The target is a DUF4198 domain-containing protein from Porticoccus sp.

Target sequence: MVEVRFACIPSLGGVACTIDGITKISNEIGIASFFDISKGKHTYSVKSPSGWVFKNGNDPFNRPLFRSGTTTIEDSYPENQPWLMAMTFEEGTEPPQPPVPSEKLIQKIVTVSLLGGLIVWFSFRA

Starting minibinder sequence: SLKDFLKSMTAFVKDAVKKFKKLKKKGKKDLAKEHLENRQMMAIQALNANSRAKAKASDDDKKDLEIKTAVLTAAYKEFKELMKTL

Predicted starting complex, target first:
Amino acid sequence: MVEVRFACIPSLGGVACTIDGITKISNEIGIASFFDISKGKHTYSVKSPSGWVFKNGNDPFNRPLFRSGTTTIEDSYPENQPWLMAMTFEEGTEPPQPPVPSEKLIQKIVTVSLLGGLIVWFSFRA
Amino acid sequence: SLKDFLKSMTAFVKDAVKKFKKLKKKGKKDLAKEHLENRQMMAIQALNANSRAKAKASDDDKKDLEIKTAVLTAAYKEFKELMKTL
């Protein structure tokens, strides 16, 4: 028995998350949780609220998830760890550019972390 | 690709930090903590996937996976530091 957790990115409330025909709505931090789910194969789906479209998803083994389909919880999967289904959504049809300077934020995070000190990411070297 | 990964990670971290600050400003400390703990769990899943992939990878692919691991580790640590501000 495992927790199945739908975790939405961005932290989007109002996503209708369904496993085995049972639906819960994602909460304020973008989570919908189903407890006592057996291992093995299950059907699932997500339906975004108005103004949002499904982009992609990943299971705990980083295998791709579509907006609907099946997911298989491995028999060896630890029962004290949620089967976390990460689901990514985008607003409507908005063209992406120019966004915020994404690479600078990651560089800042890595650089600030370096006082404790190990790996420096320099994405601009590529 | 590594470029696509970095773009996705930037959006992931920005959204996580923005939501945390909003919840904290509203005085919802427990929910802000739960939010970042969930985002840490997503990072751990990606780190575990990278570790499995690295065991099978060519030397060239290992370099990309090491960079992804470093970025995910940095995100995990940033979320940990943010939670200390509660």

All structures and outcomes here are computed predictions, and none has been measured in an experiment.

## Variant 1: position 45

Gln45, in the binder's second helix, rests against target Pro60. What does p.Gln45Lys do?

Result: A large predicted loss, so the starting design remains the running best. The binder repositions, and its lysine keeps the Pro60 contact while hydrogen bonding to target Tyr77 and Gln81. The longer, charged side chain may reach these partners only at the expense of the overall fit.

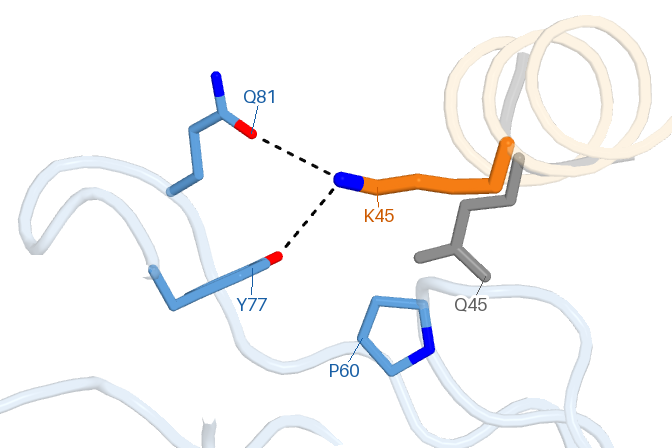
The p.Gln45Lys edit near target Pro60, Tyr77 and Gln81, with the old side chain gray, the new one orange and target residues blue. Only one of the repeated predictions is pictured each time, with dashes for its possible hydrogen bonds; the text counts only contacts that most of the models share.

## Variant 2: positions 12 and 15

In the binder's first helix, Phe12 touches target Ile9, while Asp15 touches target Pro10 and hydrogen bonds to Ser11, including its backbone. How do p.Phe12Met and p.Asp15Trp fare together?

Result: The modelled interaction gets weaker, and the pair is dropped. Met12 has no lasting contact, and Trp15 covers target Ile9, Pro10 and Ser11 without hydrogen bonding. Binder Arg39 and Arg52 gain bonds to the target backbone, which apparently cannot make up for those losses.

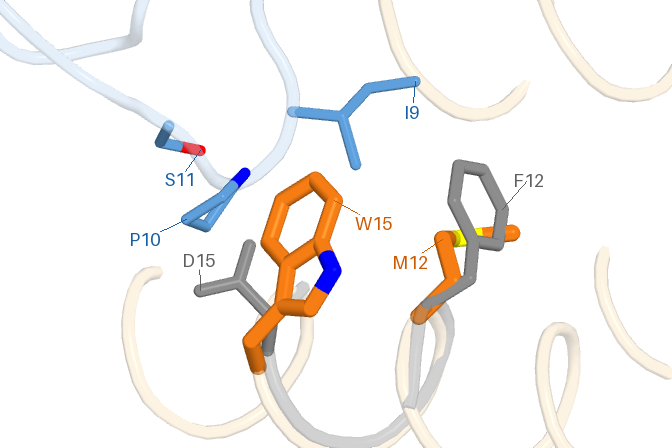
The p.Phe12Met and p.Asp15Trp edits beside target Ile9, Pro10 and Ser11.

## Variant 3: positions 2 and 12

Binder Leu2 makes no regular contact with the target, whereas Phe12 meets target Ile9. What follows from p.Leu2Ile with p.Phe12Leu?

Result: This variant is far inferior by the score and is set aside. Ile2 stays off the interface, Leu12 moves to target Ile119, and binder Asp15 loses its bond to the backbone of target Ser11. The aromatic ring may help seat the first helix, though neither edit is tested alone.

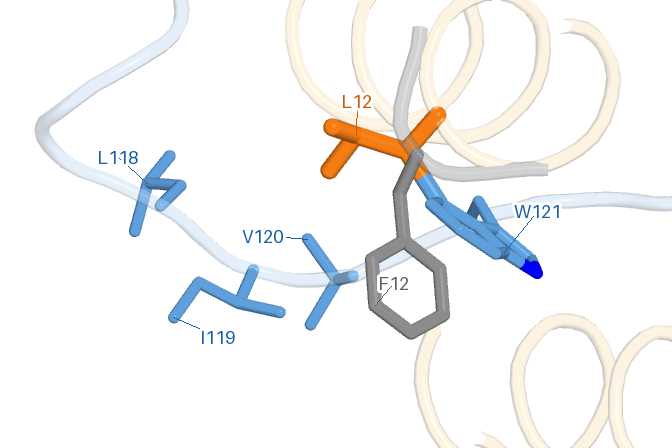
The p.Phe12Leu edit with target Leu118, Ile119, Val120 and Trp121.

## Variant 4: positions 14 and 15

Binder Lys14 has no consistent partner on the target, and its neighbor Asp15 engages target Pro10 and Ser11. What happens with p.Lys14Tyr and p.Asp15Ser?

Result: Predicted binding is greatly reduced, and neither edit is kept. Tyr14 finds no partner either. Binder Ser15 still touches Pro10 but forms no bonds to Ser11, probably because a short hydroxyl side chain cannot stand in for a carboxylate.

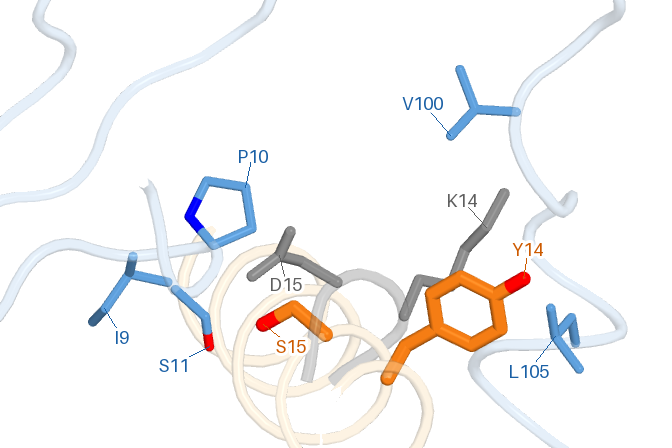
The p.Lys14Tyr and p.Asp15Ser edits with target Ile9, Pro10, Ser11, Val100 and Leu105.

## Variant 5: position 42

Met42, in the binder's second helix, lies on a nonpolar patch formed by target Ala7, Ile9 and Leu84. What is the effect of p.Met42Glu?

Result: Predicted binding is essentially unchanged, and the running best stands. Glutamate touches the same residues, presumably through its methylene groups. Binder Arg39, Gln45 and Arg52 gain bonds to the target backbone, while Phe12 leaves target Ile9 and Asp15 loses its backbone bond to target Ser11. These changes may cancel out.

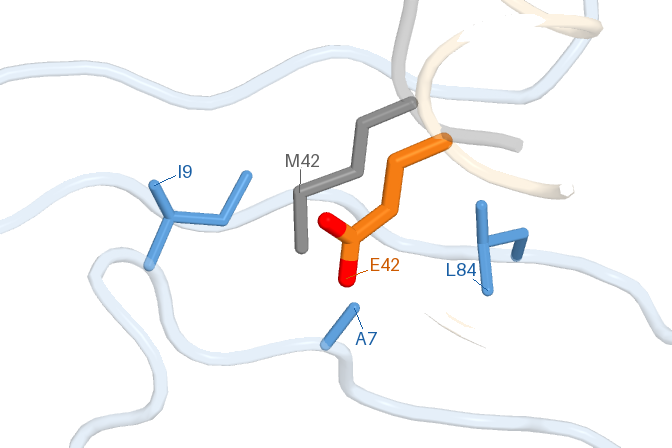
The p.Met42Glu edit against target Ala7, Ile9 and Leu84.

## Variant 6: positions 23 and 52

Leu23, in the binder's first helix, only grazes target Glu28 and Ile29, while Arg52, in the second, leans on target Phe61. How does the interface respond to p.Leu23Met and p.Arg52Gln?

Result: The pair is predicted to be very harmful and is discarded. Met23 settles against Ile29 and binder Lys19 gains a bond to the backbone of target Ser11, but Gln52 loses touch with the target. Arginine's reach and flat guanidinium group suit an aromatic partner, so its removal is a plausible cause.

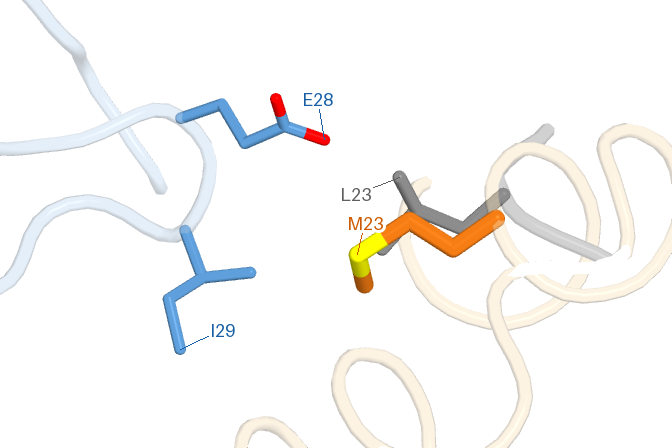
The p.Leu23Met edit next to target Glu28 and Ile29.

## Variant 7: positions 15 and 23

Binder Asp15 hydrogen bonds to target Ser11, and Leu23 brushes target Glu28 and Ile29. What comes of p.Asp15Leu plus p.Leu23Phe?

Result: The variant is much inferior by the score and goes no further. The complex cannot be modelled reliably, so its contacts are unknown. Leucine cannot make aspartate's side-chain hydrogen bonds, and phenylalanine adds bulk; either could matter.

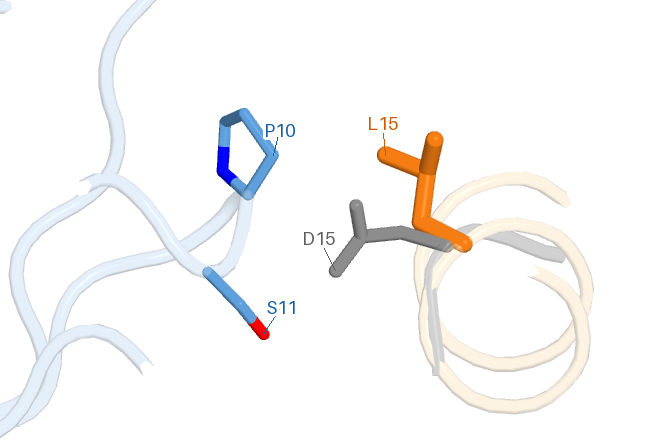
The p.Asp15Leu edit, laid onto the earlier design's pose, near target Pro10 and Ser11.

## Variant 8: positions 31 and 39

In the binder's second helix, Leu31 contacts target Glu28 and Ile29, and Arg39 hydrogen bonds to target Ser11. What do p.Leu31Glu and p.Arg39Glu do?

Result: A large predicted loss leaves the running best in place. No trustworthy arrangement of the complex emerges. Possibly binder Glu31 repels target Glu28, or the charge reversal at 39 removes a useful hydrogen bond donor.

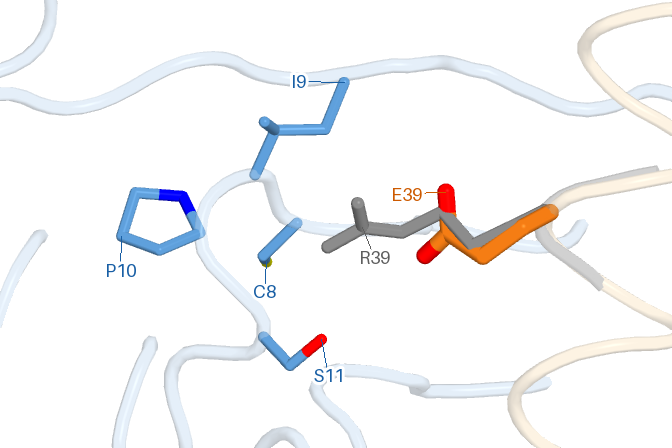
The p.Arg39Glu edit, laid onto the earlier design's pose, near target Cys8, Ile9, Pro10 and Ser11.

## Variant 9: position 15

Binder Asp15 sits against target Pro10 and bonds to Ser11 and its backbone. How does p.Asp15Glu fare?

Result: Predicted binding is improved, and this variant becomes the running best. Glu15 keeps the same contacts as the binder adjusts its position. The extra methylene may let the carboxylate reach this target loop with less strain.

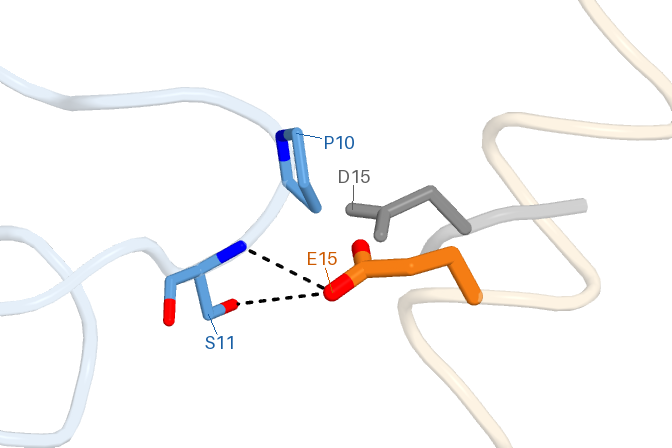
The p.Asp15Glu edit beside target Pro10 and Ser11.

## Variant 10: position 38

Asn38, in the binder's second helix, hydrogen bonds to target Arg5 and touches target Ile31. What changes with p.Asn38Ile?

Result: The modelled interaction gets much weaker, so Asn38 stays. Isoleucine retains the Ile31 contact but has no side-chain oxygen to offer Arg5, which probably contributes to the loss. Binder Met42 also parts from target Ala7, and binder Arg52 from target Phe61.

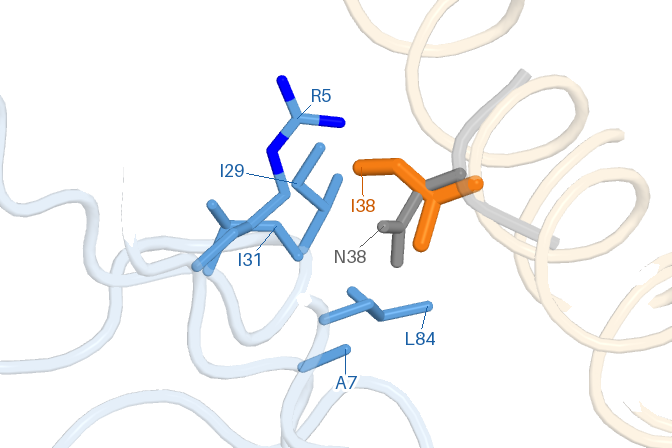
The p.Asn38Ile edit among target Arg5, Ala7, Ile29, Ile31 and Leu84.

## Variant 11: positions 19 and 45

In the running best, first-helix Lys19 touches target Ser11 and Ile29 and bonds to the backbone of target Glu28. Binder Gln45 meets target Pro60 and Leu84. What is the outcome of p.Lys19Leu with p.Gln45Asn?

Result: A predicted gain, and both edits join Glu15 in the running best. Leu19 contacts only Ile29, and Asn45 only Pro60. Binder Met42 picks up target Ala86, while Arg52 leaves target Phe61. A nonpolar partner for Ile29 and a shorter side chain by Pro60 may both suit the surface, but their contributions cannot be separated.

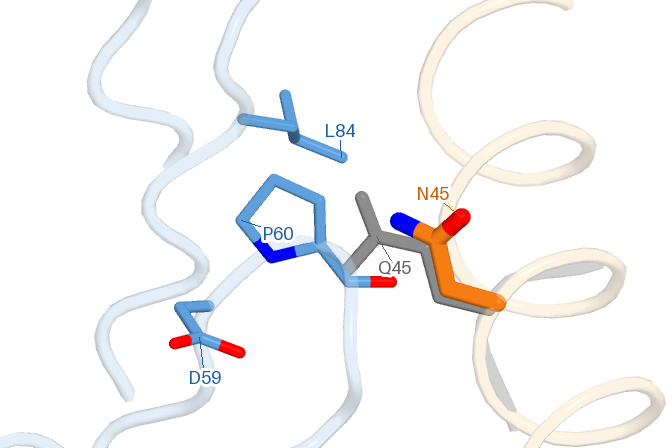
The p.Gln45Asn edit near target Asp59, Pro60 and Leu84.

## Variant 12: position 35

His35, in the binder's second helix, now contacts just target Ile29. What does p.His35Leu bring?

Result: The edit is predicted to be harmless but offers no clear advantage, so it is not adopted. Leucine also rests on Ile29, suggesting that either side chain can cover it.

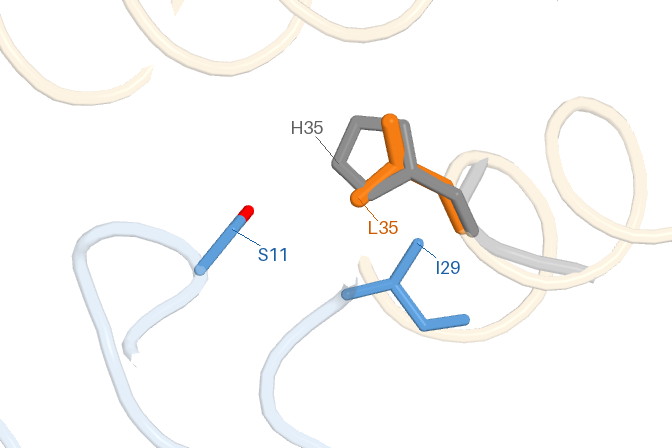
The p.His35Leu edit with target Ser11 and Ile29.

## Variant 13: positions 23 and 34

Binder Leu23 skims target Glu28 and Ile29, and second-helix Glu34 lies against Ile29. How do p.Leu23Ile and p.Glu34Arg perform?

Result: The variant is inferior by the score and is dropped. Ile23 grazes only Ile29, Arg34 keeps its contact there, and binder Met42 loses target Ala86. These small differences do not clearly explain the outcome.

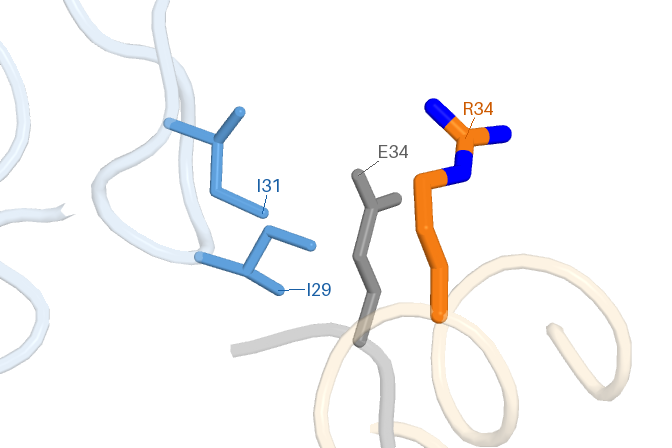
The p.Glu34Arg edit near target Ile29 and Ile31.

## Variant 14: positions 15 and 70

Binder Glu15 touches target Pro10 and bonds to Ser11, while Ala70, in the third helix, has no regular target contact. What happens with p.Glu15Arg and p.Ala70Gln?

Result: Predicted binding is sharply reduced, and the running best is retained. Arg15 touches Pro10 without bonding to Ser11, Gln70 stays off the interface, and binder Phe12 loses target Ile9. The loop likely needs a well-placed hydrogen bond acceptor, which arginine's side chain cannot supply.

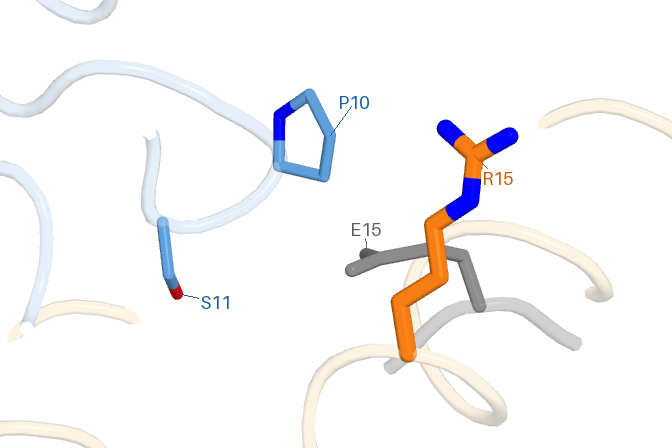
The p.Glu15Arg edit beside target Pro10 and Ser11.

## Variant 15: positions 42 and 71

Binder Met42 now covers target Ala7, Ile9 and Ala86, and third-helix Val71 has no lasting target partner. What follows from p.Met42Gln and p.Val71Pro?

Result: The modelled interaction gets far weaker, and the pair is not kept. Gln42 touches target Ile9, Leu84 and Ala86, Pro71 makes no regular contact, and binder Phe12 leaves Ile9. Since glutamate is tolerated at 42 in variant 5, the likelier cause is proline disrupting the binder's helix.

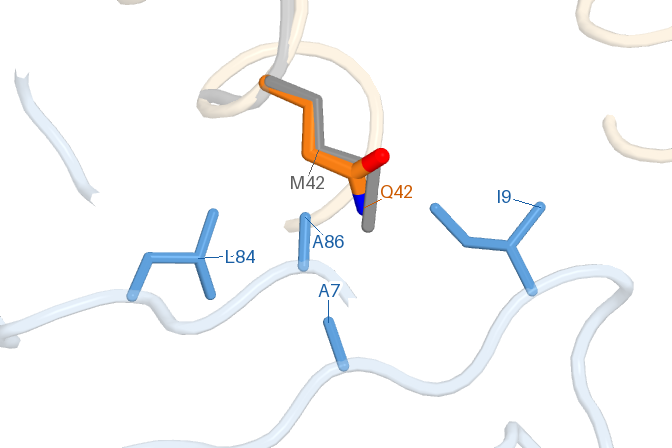
The p.Met42Gln edit against target Ala7, Ile9, Leu84 and Ala86.

## Variant 16: position 70

Ala70, in the binder's third helix, lies outside the interface. What is the effect of p.Ala70Gly alone?

Result: Predicted binding is about the same, and alanine stays. Glycine has no target partner either, and the helix seems to tolerate losing this methyl group.

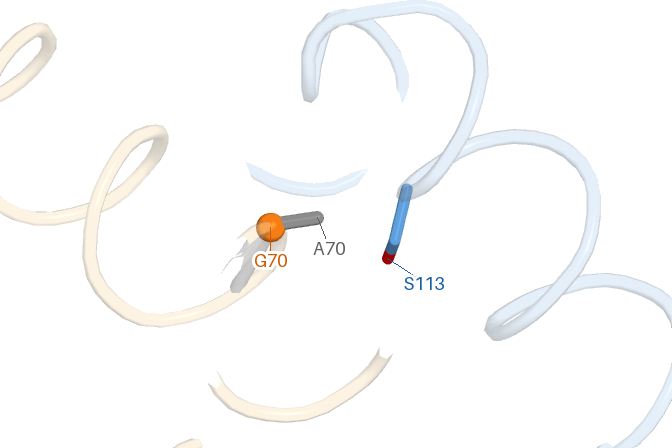
The p.Ala70Gly edit with target Ser113.

## Variant 17: position 19

Binder Leu19 rests against target Ile29. How does its isomer fare in p.Leu19Ile?

Result: A predicted loss, so leucine is retained. Ile19 touches target Ser11 instead of Ile29. Binder His35 gains a bond to Ser11, but Phe12 loses target Ile9 and Met42 loses target Ala7. Branching closer to the backbone probably changes how the helix seats.

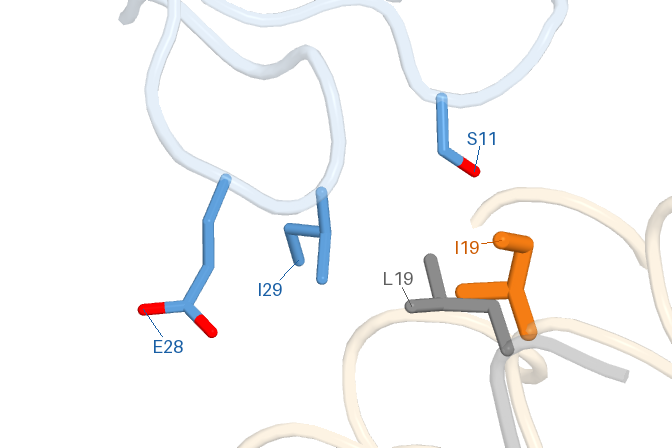
The p.Leu19Ile edit among target Ser11, Glu28 and Ile29.

## Variant 18: positions 38 and 42

Binder Asn38 bonds to target Arg5 and touches Ile31, while Met42 lies over target Ala7, Ile9 and Ala86. What do p.Asn38Thr and p.Met42Ile do together?

Result: The variant is superior by the score and becomes the running best. Thr38 keeps both partners and adds target Leu84, while Ile42 sits on Leu84 and Ala86. Binder Glu34 gains target Ile31, and Met41 gives up Leu84. Threonine offers nonpolar surface while keeping the oxygen that isoleucine lacks in variant 10. That may explain the predicted gain, although neither edit is isolated.

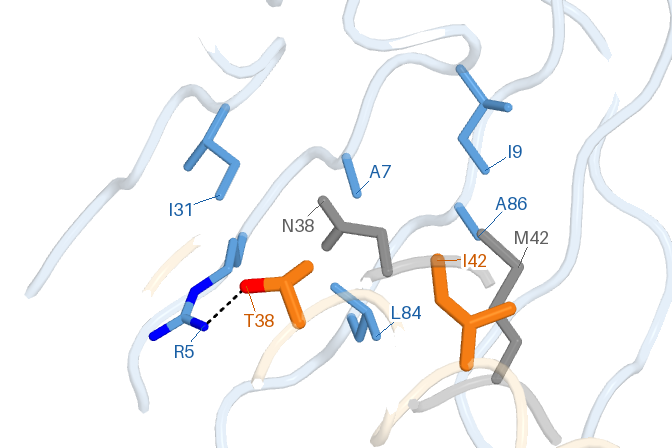
The p.Asn38Thr and p.Met42Ile edits with target Arg5, Ala7, Ile9, Ile31, Leu84 and Ala86.

## Variant 19: positions 2 and 3

Leu2 and Lys3, at the start of the binder's first helix, have no consistent target contacts. What comes of p.Leu2Glu and p.Lys3Tyr?

Result: The pair is predicted to be harmless, with no clear benefit, and is not carried forward. Neither new residue engages the target, which probably explains the lack of effect.

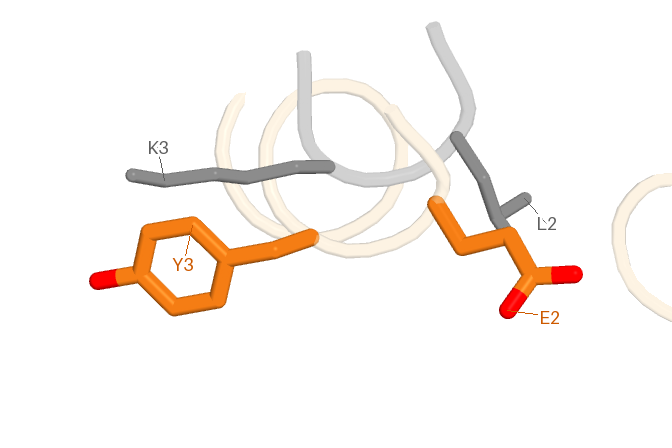
The p.Leu2Glu and p.Lys3Tyr edits, with no target residue near enough to draw.

## The overall best design

Variant 18 is the best overall, carrying p.Asp15Glu, p.Lys19Leu, p.Asn38Thr, p.Met42Ile and p.Gln45Asn. It is far superior to the starting design by the score, and its interface is modelled with confidence.

Final sequence: SLKDFLKSMTAFVKEAVKLFKKLKKKGKKDLAKEHLETRQMIAINALNANSRAKAKASDDDKKDLEIKTAVLTAAYKEFKELMKTL

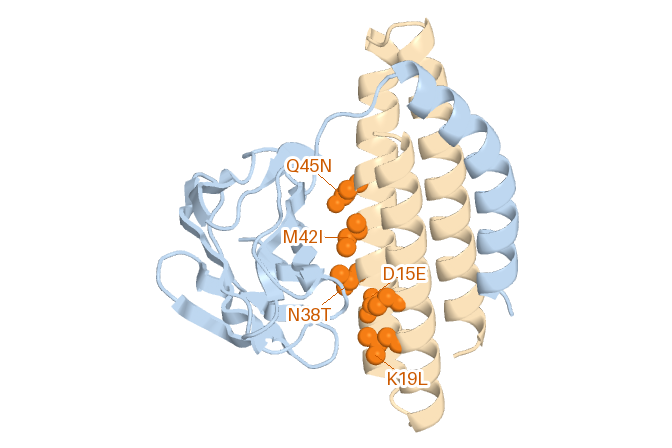
The final complex, with the target pale blue, the binder pale orange and the side chains that differ from the start as orange spheres.

## What this target wants from a binder

The predictions favor an interface carried by the binder's first two helices, with hydrogen bonds set among nonpolar contacts. At binder position 15 they favor a carboxylate for target Ser11, preferably glutamate. At 38 they favor a small side chain that can bond to target Arg5, with threonine also covering target Ile31 and Leu84.

For nonpolar contacts, the favored design places Phe12 on target Ile9, Leu19 and Leu31 on target Ile29, and Ile42 on target Leu84 and Ala86, though position 42 also tolerates glutamate. Compact Asn45 meets target Pro60. In support, binder Arg39 bonds to target Ser11, Arg52 bonds to the backbone of target Phe61, and Lys28 forms a salt bridge with target Glu28.

The predictions disfavor isoleucine at binder positions 19 and 38 and lysine at 45, each tested alone. Paired edits also argue, less directly, against losing the acid at 15, replacing Phe12, Leu31, Arg39 or Arg52, and putting proline in a helix. Edits away from the interface show no predicted benefit, and extra hydrogen bonds do not by themselves ensure one.